The target is the growth inhibitor PemK: MRGDIHRLRAPQGARGHEQSGARFAVILQSDQLMLSTLLVAPTSRSAQPQSFRPTISIGGESTQVLVEQTTAIAPERLGILVGHVSRDELDCIDDALRLALELD

The starting design is a 72-residue minibinder: MSRELKRLAAEFYLLFLNADRFSDEDLESFYKMAQKFLKAVESYEGVSERTRKKMLRLYEMGEKLYERRISQ

This is the structural model for those sequences.
Amino acid sequence: MRGDIHRLRAPQGARGHEQSGARFAVILQSDQLMLSTLLVAPTSRSAQPQSFRPTISIGGESTQVLVEQTTAIAPERLGILVGHVSRDELDCIDDALRLALELD
Amino acid sequence: MSRELKRLAAEFYLLFLNADRFSDEDLESFYKMAQKFLKAVESYEGVSERTRKKMLRLYEMGEKLYERRISQ
């Protein structure tokens, strides 16, 4: 479901990649677009703050959603469900994504 | 309705950028949905000309991928 927060599993045969430090991902794929892959945005507490990186709360801890790193993953990359963003958080993510992609 | 269309525009944009990862079945399904979406964007005056051009360019790239993988 769009807005669900999952732990992100390492890809098979994982090595040091730009995304190797991400612990969680927010699902951004809508159910209108039924594909075998899922668009997700990774989260990070250590990434540099940017105007297009909204903050969400996971387990009471603030983290940034790296909307500019949104990518399609195989569903087997999703670990346990750990939460769901609020409506306000999801609205911020949607706005930030349009900003990062320069869509108006 | 315009808020939803703009949200879907961002989603389709990202799906186009990742379309090389789709299975042949997903690529065909996505291509059909993208055609319907672009008709909606074309007729909706609430999106900017810049956004329309970006979406059209990505659709054209996706069309070439579809022809290469599906249309044989």

The site on the target combines a helix bearing D91, D94, L97, R98 and L101, the tail through D104, a loop around S30 to T37, and strand residues L39, T71 and A72. The binder meets it mainly with its first helix. All structures and changes in binding here come from computation, not measurement. Each mutant is made from the running best, initially the starting design, and compared with it. Replacements are always in the binder.

Assume F22->Q is introduced. Is binding predicted to drop?

Result: Yes, it is predicted to drop. F22, in a binder loop, rests against target L35. Glutamine gives that up for a hydrogen bond to target T37, apparently a poor exchange for nonpolar contact.

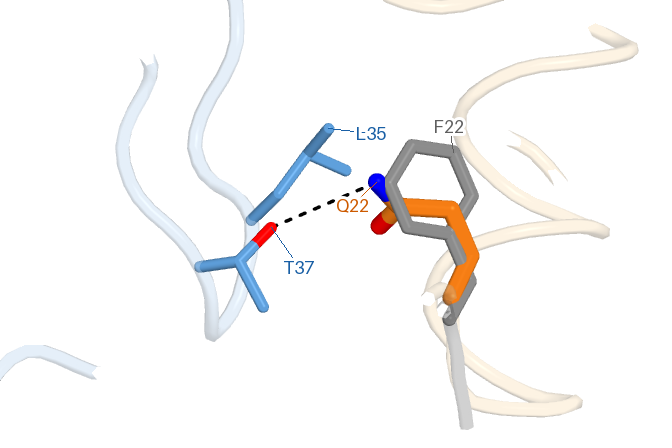
F22->Q beside target L35 and T37, with the old side chain gray, the new one orange and target residues blue. In every panel, a dashed line is a polar contact in that particular model; some don't hold up in repeat predictions, and the text doesn't count them.

If we swap in R7->N, does the modelled binder hold on any differently?

Result: Yes, it loses some hold. In the first helix, R7 lies against target D94 and R2, despite sharing the latter's charge. Asparagine removes that pairing and hydrogen-bonds to target D94 and R98, so the contacts do not explain the loss.

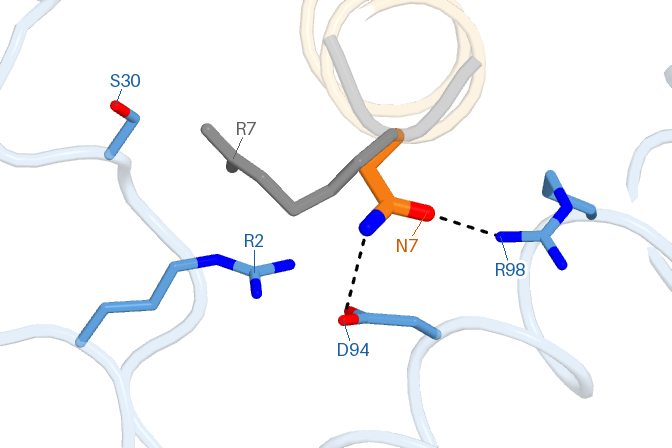
R7->N with target R2, S30, D94 and R98.

Would R7->D likely compromise the predicted hold?

Result: Unlikely; it stays about the same. Aspartate forms a salt bridge with target R98 but sits near the negative D94, while binder E11 loses a hydrogen bond to target S30. Gains and losses may cancel, and R7 stays.

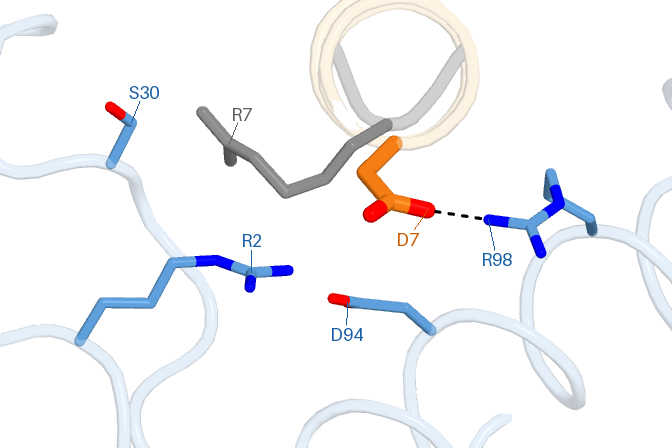
R7->D with target R2, S30, D94 and R98.

Is the predicted effect of R7->K on affinity positive, negative or null?

Result: Negative. Lysine keeps the positive charge and forms a salt bridge with target D94, but no longer touches target R2, and binder K54 slips off target L103. Since aspartate is tolerated, charge alone cannot account for this position.

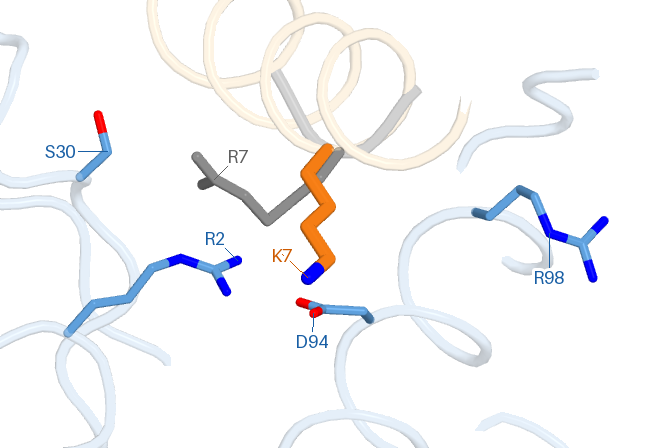
R7->K with target R2, S30, D94 and R98.

Suppose we make E11->Y. Is binding expected to fall?

Result: Yes, steeply. E11, in the first helix, fits against target Q29, S30 and L33 and hydrogen-bonds to the side chain and backbone of S30. The mutant cannot be placed reliably on the target, perhaps because a bulky ring cannot reproduce that polar fit.

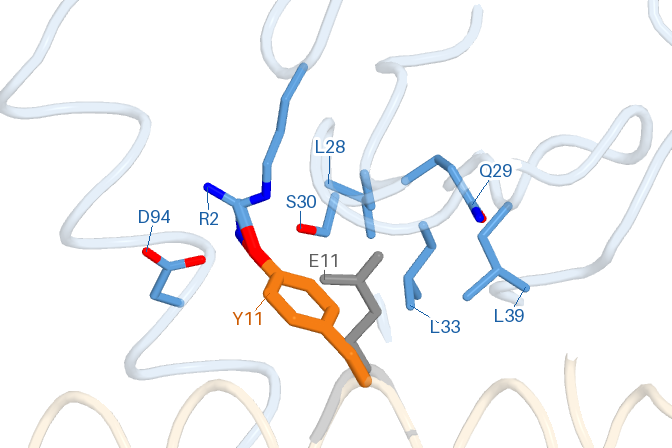
E11->Y with target R2, L28, Q29, S30, L33, L39 and D94.

With M33->Y swapped in, does the predicted grip change?

Result: Yes, it tightens. Both side chains reach from the second helix to target L33, and the ring may offer that leucine a broader surface. Binder S29 also gains a hydrogen bond to the backbone of target M34, though some nonpolar contacts elsewhere lapse. This mutant becomes the running best.

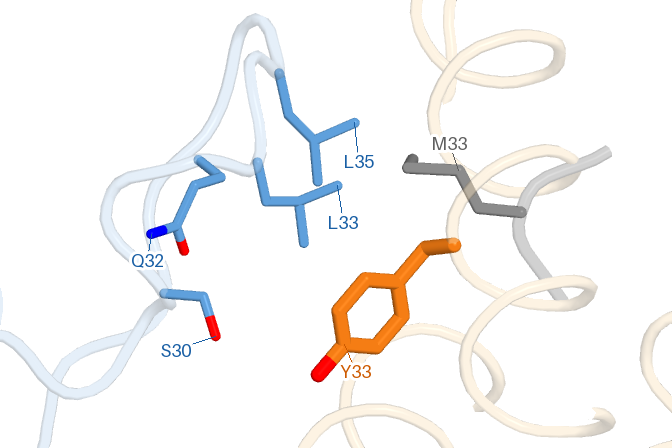
M33->Y with target S30, Q32, L33 and L35.

Would N18->S be expected to compromise the hold?

Result: Yes, it likely would. N18, in the first helix, touches target A72, whereas the shorter serine makes no lasting contact. Binder R21 also loses its hydrogen bond to the A72 backbone, suggesting a looser fit along this strand.

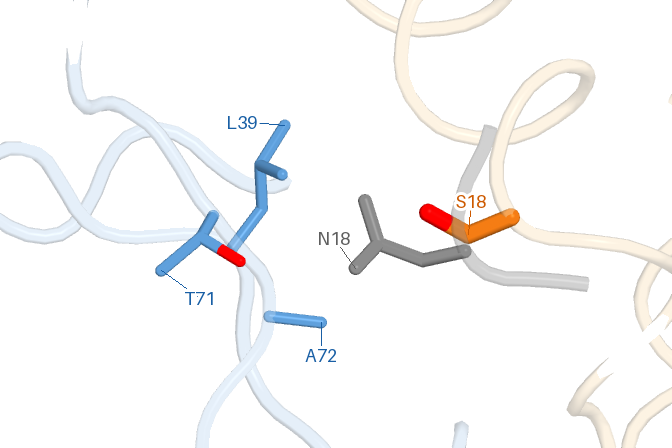
N18->S with target L39, T71 and A72.

Is the computed effect of R7->G on affinity positive, negative or null?

Result: Strongly negative. In the running best, R7 touches target R2 and D94 and hydrogen-bonds to target S30. With glycine, no dependable bound arrangement emerges. Removing the side chain forfeits its contacts and may also destabilize the helix.

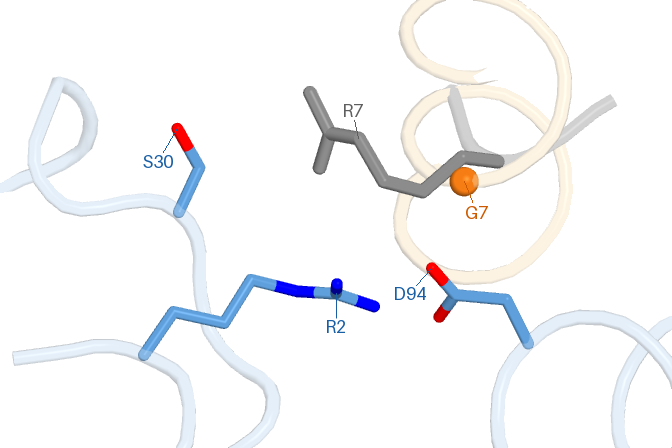
R7->G with target R2, S30 and D94.

Assume L14->F is introduced. Is binding predicted to drop?

Result: No, it is predicted to rise. L14, midway along the first helix, sits among target L39, T70, L97 and L101. Phenylalanine keeps L39 and T70 and reaches E68, while leaving L97 and L101. The larger ring plausibly fills this mostly nonpolar patch better, and it is carried forward.

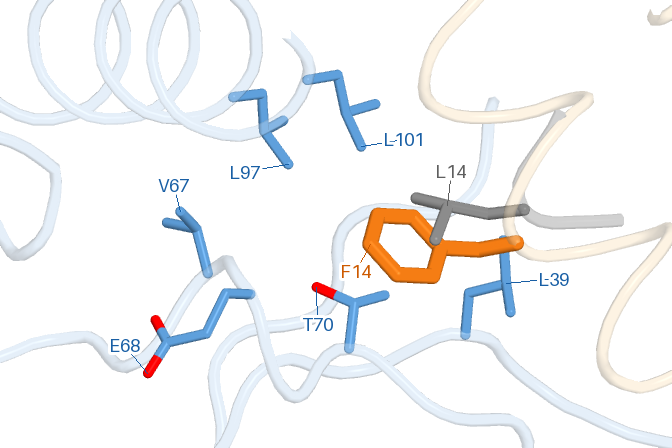
L14->F with target L39, V67, E68, T70, L97 and L101.

If we swap in K6->M, S29->N and V47->L together, does the modelled binder hold on differently?

Result: Yes, it holds on better. In the first helix, methionine keeps lysine's contact with target R98 and L103 without placing a positive charge beside R98, though it gives up target D104 and a hydrogen bond to the L103 backbone. In the second helix, S29 only grazes the target, whereas N29 hydrogen-bonds to the backbone of target M34. Loop position 47 has no lasting contact either way. Binder F14 also reaches target L101. No replacement can be credited alone, and all three join the running best.

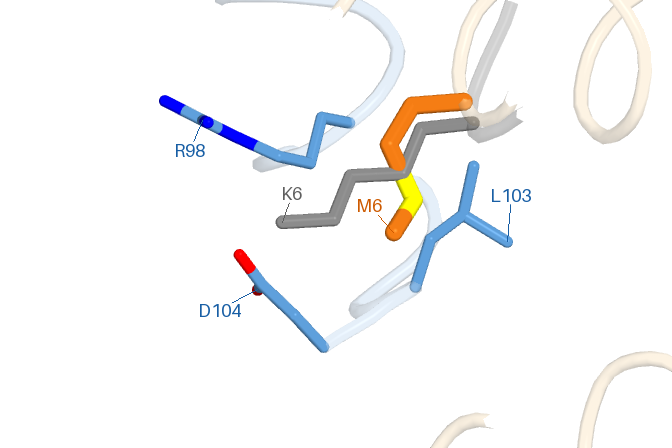
K6->M with target R98, L103 and D104.

Would R21->E likely weaken the predicted hold?

Result: Unlikely; it stays about level. R21, at the end of the first helix, hydrogen-bonds to the backbone of target A72, while glutamate merely brushes target T37 and A72. That bond seems dispensable, but with no gain, R21 stays.

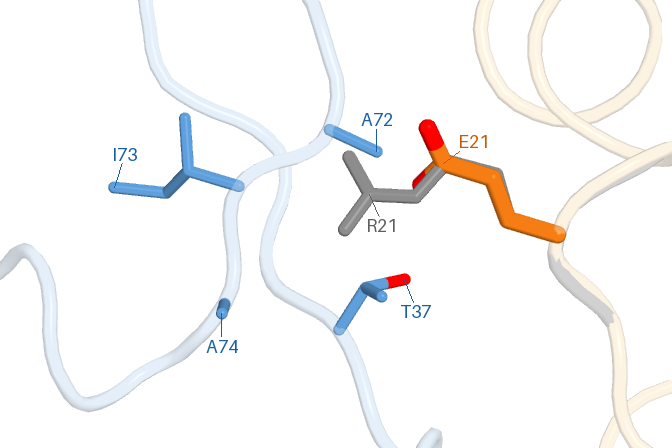
R21->E with target T37, A72, I73 and A74.

In the present running best, is the predicted effect of N18->S positive, negative or null?

Result: Negative. Here N18 nestles against target A72 and hydrogen-bonds to its backbone and to target T71. Serine keeps only the backbone bond, so the longer amide appears better suited to spanning the strand.

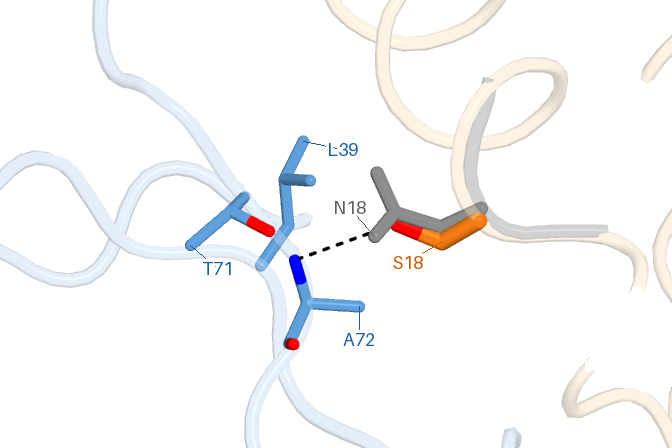
N18->S with target L39, T71 and A72.

Suppose we make E25->Q. Is binding expected to fall?

Result: No, it is expected to stay level. Neither side chain at this second-helix position keeps contact with the target, so the charge probably matters little. Binder Y33 gains a hydrogen bond to target S30 without evident benefit, and E25 stays.

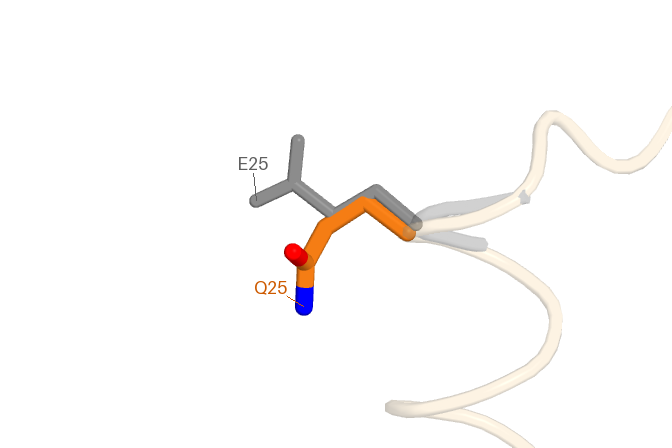
E25->Q, with no target residue close enough to draw.

With K32->A swapped in, does the predicted grip change?

Result: Not really. Neither lysine nor alanine engages the target from this spot in the second helix, and both suit a helix. The bond from binder Y33 to target S30 appears here too, and the running best is unchanged.

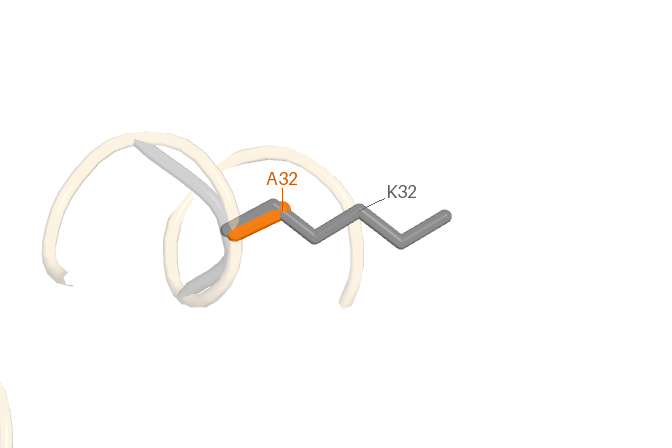
K32->A, with no target residue close enough to draw.

Would F14->S be expected to compromise the hold?

Result: Yes, severely. The ring touches target L39, E68, T70 and L101, and serine retains only L39. A small polar side chain presumably leaves the patch underfilled, consistent with phenylalanine outdoing leucine.

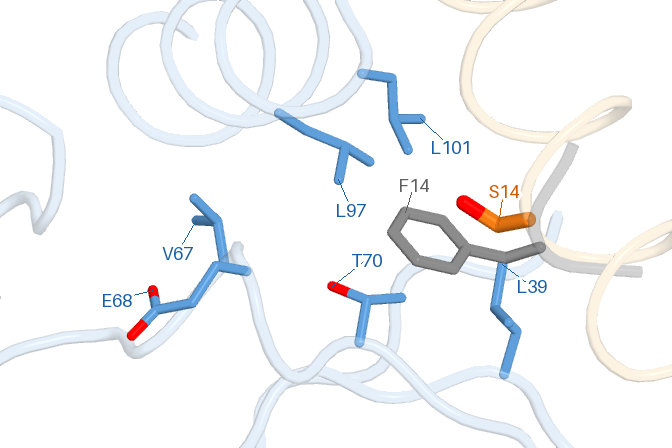
F14->S with target L39, V67, E68, T70, L97 and L101.

Is the computed effect of F30->D on affinity positive, negative or null?

Result: Strongly negative. Binder F30, in the second helix, only skims target L35, yet the mutant has no trustworthy placement on the target. So little contact hardly explains this; the ring may support the binder's own core, where a charge would be costly.

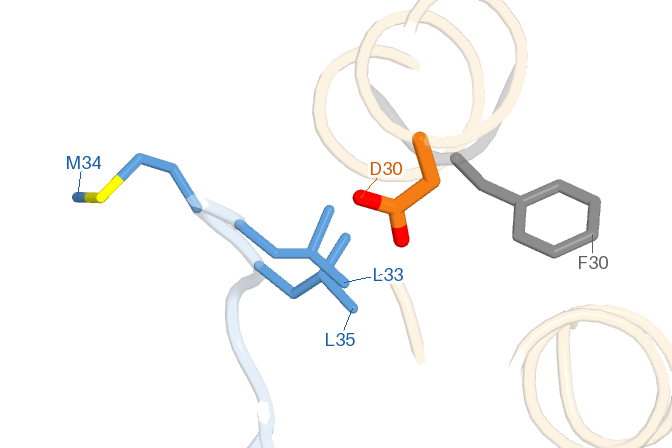
F30->D, laid onto the earlier design's pose, with target L33, M34 and L35.

Assume N18->S, R21->E and A40->G are introduced together. Is binding predicted to drop?

Result: Yes, sharply. Binder positions 18 and 21 lose their hydrogen bonds to the target's T71 and A72 stretch. Position 40 has no lasting target contact, though glycine could weaken the second helix. The predicted loss exceeds that from N18->S or R21->E alone, but A40->G is not tested separately, so the blame cannot be divided.

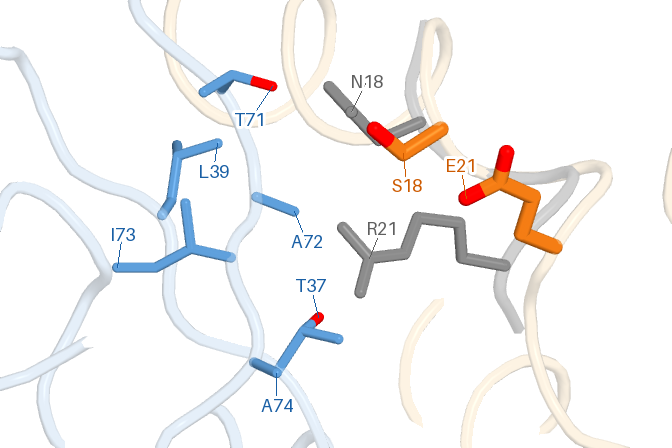
N18->S and R21->E with target T37, L39, T71, A72, I73 and A74.

If we swap in R21->L, K54->W and M55->V, does the modelled binder hold on differently?

Result: Yes, its hold weakens. Leucine trades the bond to the backbone of target A72 for contact with target T37. In the third helix, tryptophan still touches target L103 but lacks lysine's hydrogen bond to the backbone of target E102, and valine loses methionine's contact with L103. Any of these could contribute.

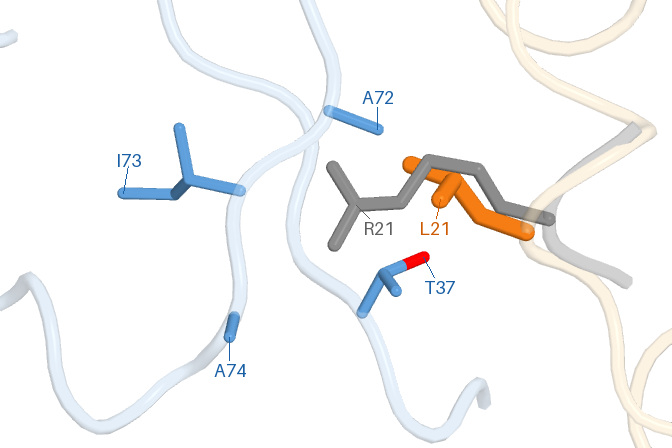
R21->L with target T37, A72, I73 and A74.

Would Y33->E likely compromise the predicted hold?

Result: Yes, greatly. Glutamate still touches target L33, but a charged group is probably a poorer partner for leucine than tyrosine or methionine. Farther off, binder R3 loses its close fit with target D91 and D94, and binder A9 leaves target L103.

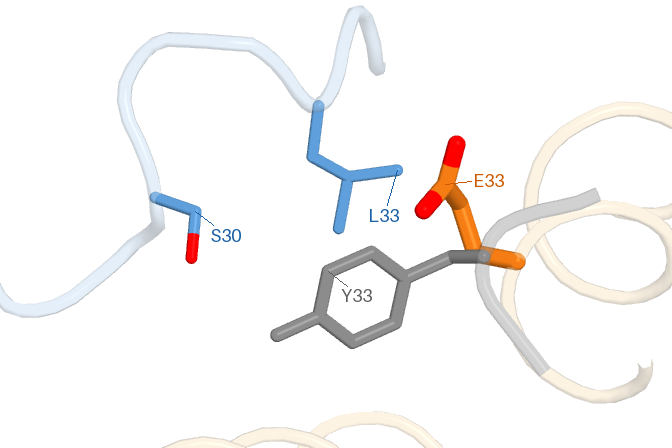
Y33->E with target S30 and L33.

The overall best design carries K6->M, L14->F, S29->N, M33->Y and V47->L, and is predicted to bind far better than the start, with a confidently modelled interface.

Its sequence is: MSRELMRLAAEFYFLFLNADRFSDEDLENFYKYAQKFLKAVESYEGLSERTRKKMLRLYEMGEKLYERRISQ

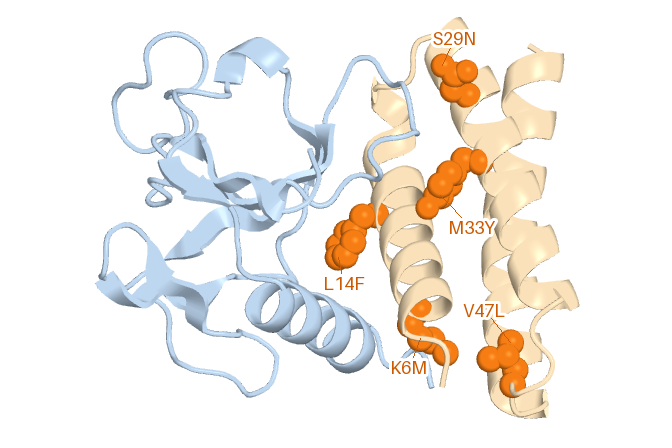
The final complex, with the target pale blue, the binder pale orange and side chains that differ from the start as orange spheres.

For this target, the predictions favor large nonpolar side chains flanked by well-fitted polar ones. They favor phenylalanine at binder position 14, against target L39, T70 and L101, tyrosine at 33, against target L33, and keeping F22 and F30. Among polar residues, they favor glutamate at 11 for target S30 and asparagine at 18 for target T71 and A72. Position 7 does best with arginine or, in the starting design, aspartate. M6, N29 and L47 are supported only as a set, and binder K54 and M55, along the target's tail, seem worth keeping. Positions 21, 25 and 32 each tolerate the single replacement tried.

The predictions argue against glycine at 7, tyrosine at 11, serine at 14 or 18, and acidic residues at 30 or 33. They also caution that a new hydrogen bond or salt bridge need not improve a design, and that a residue with little target contact can still matter greatly.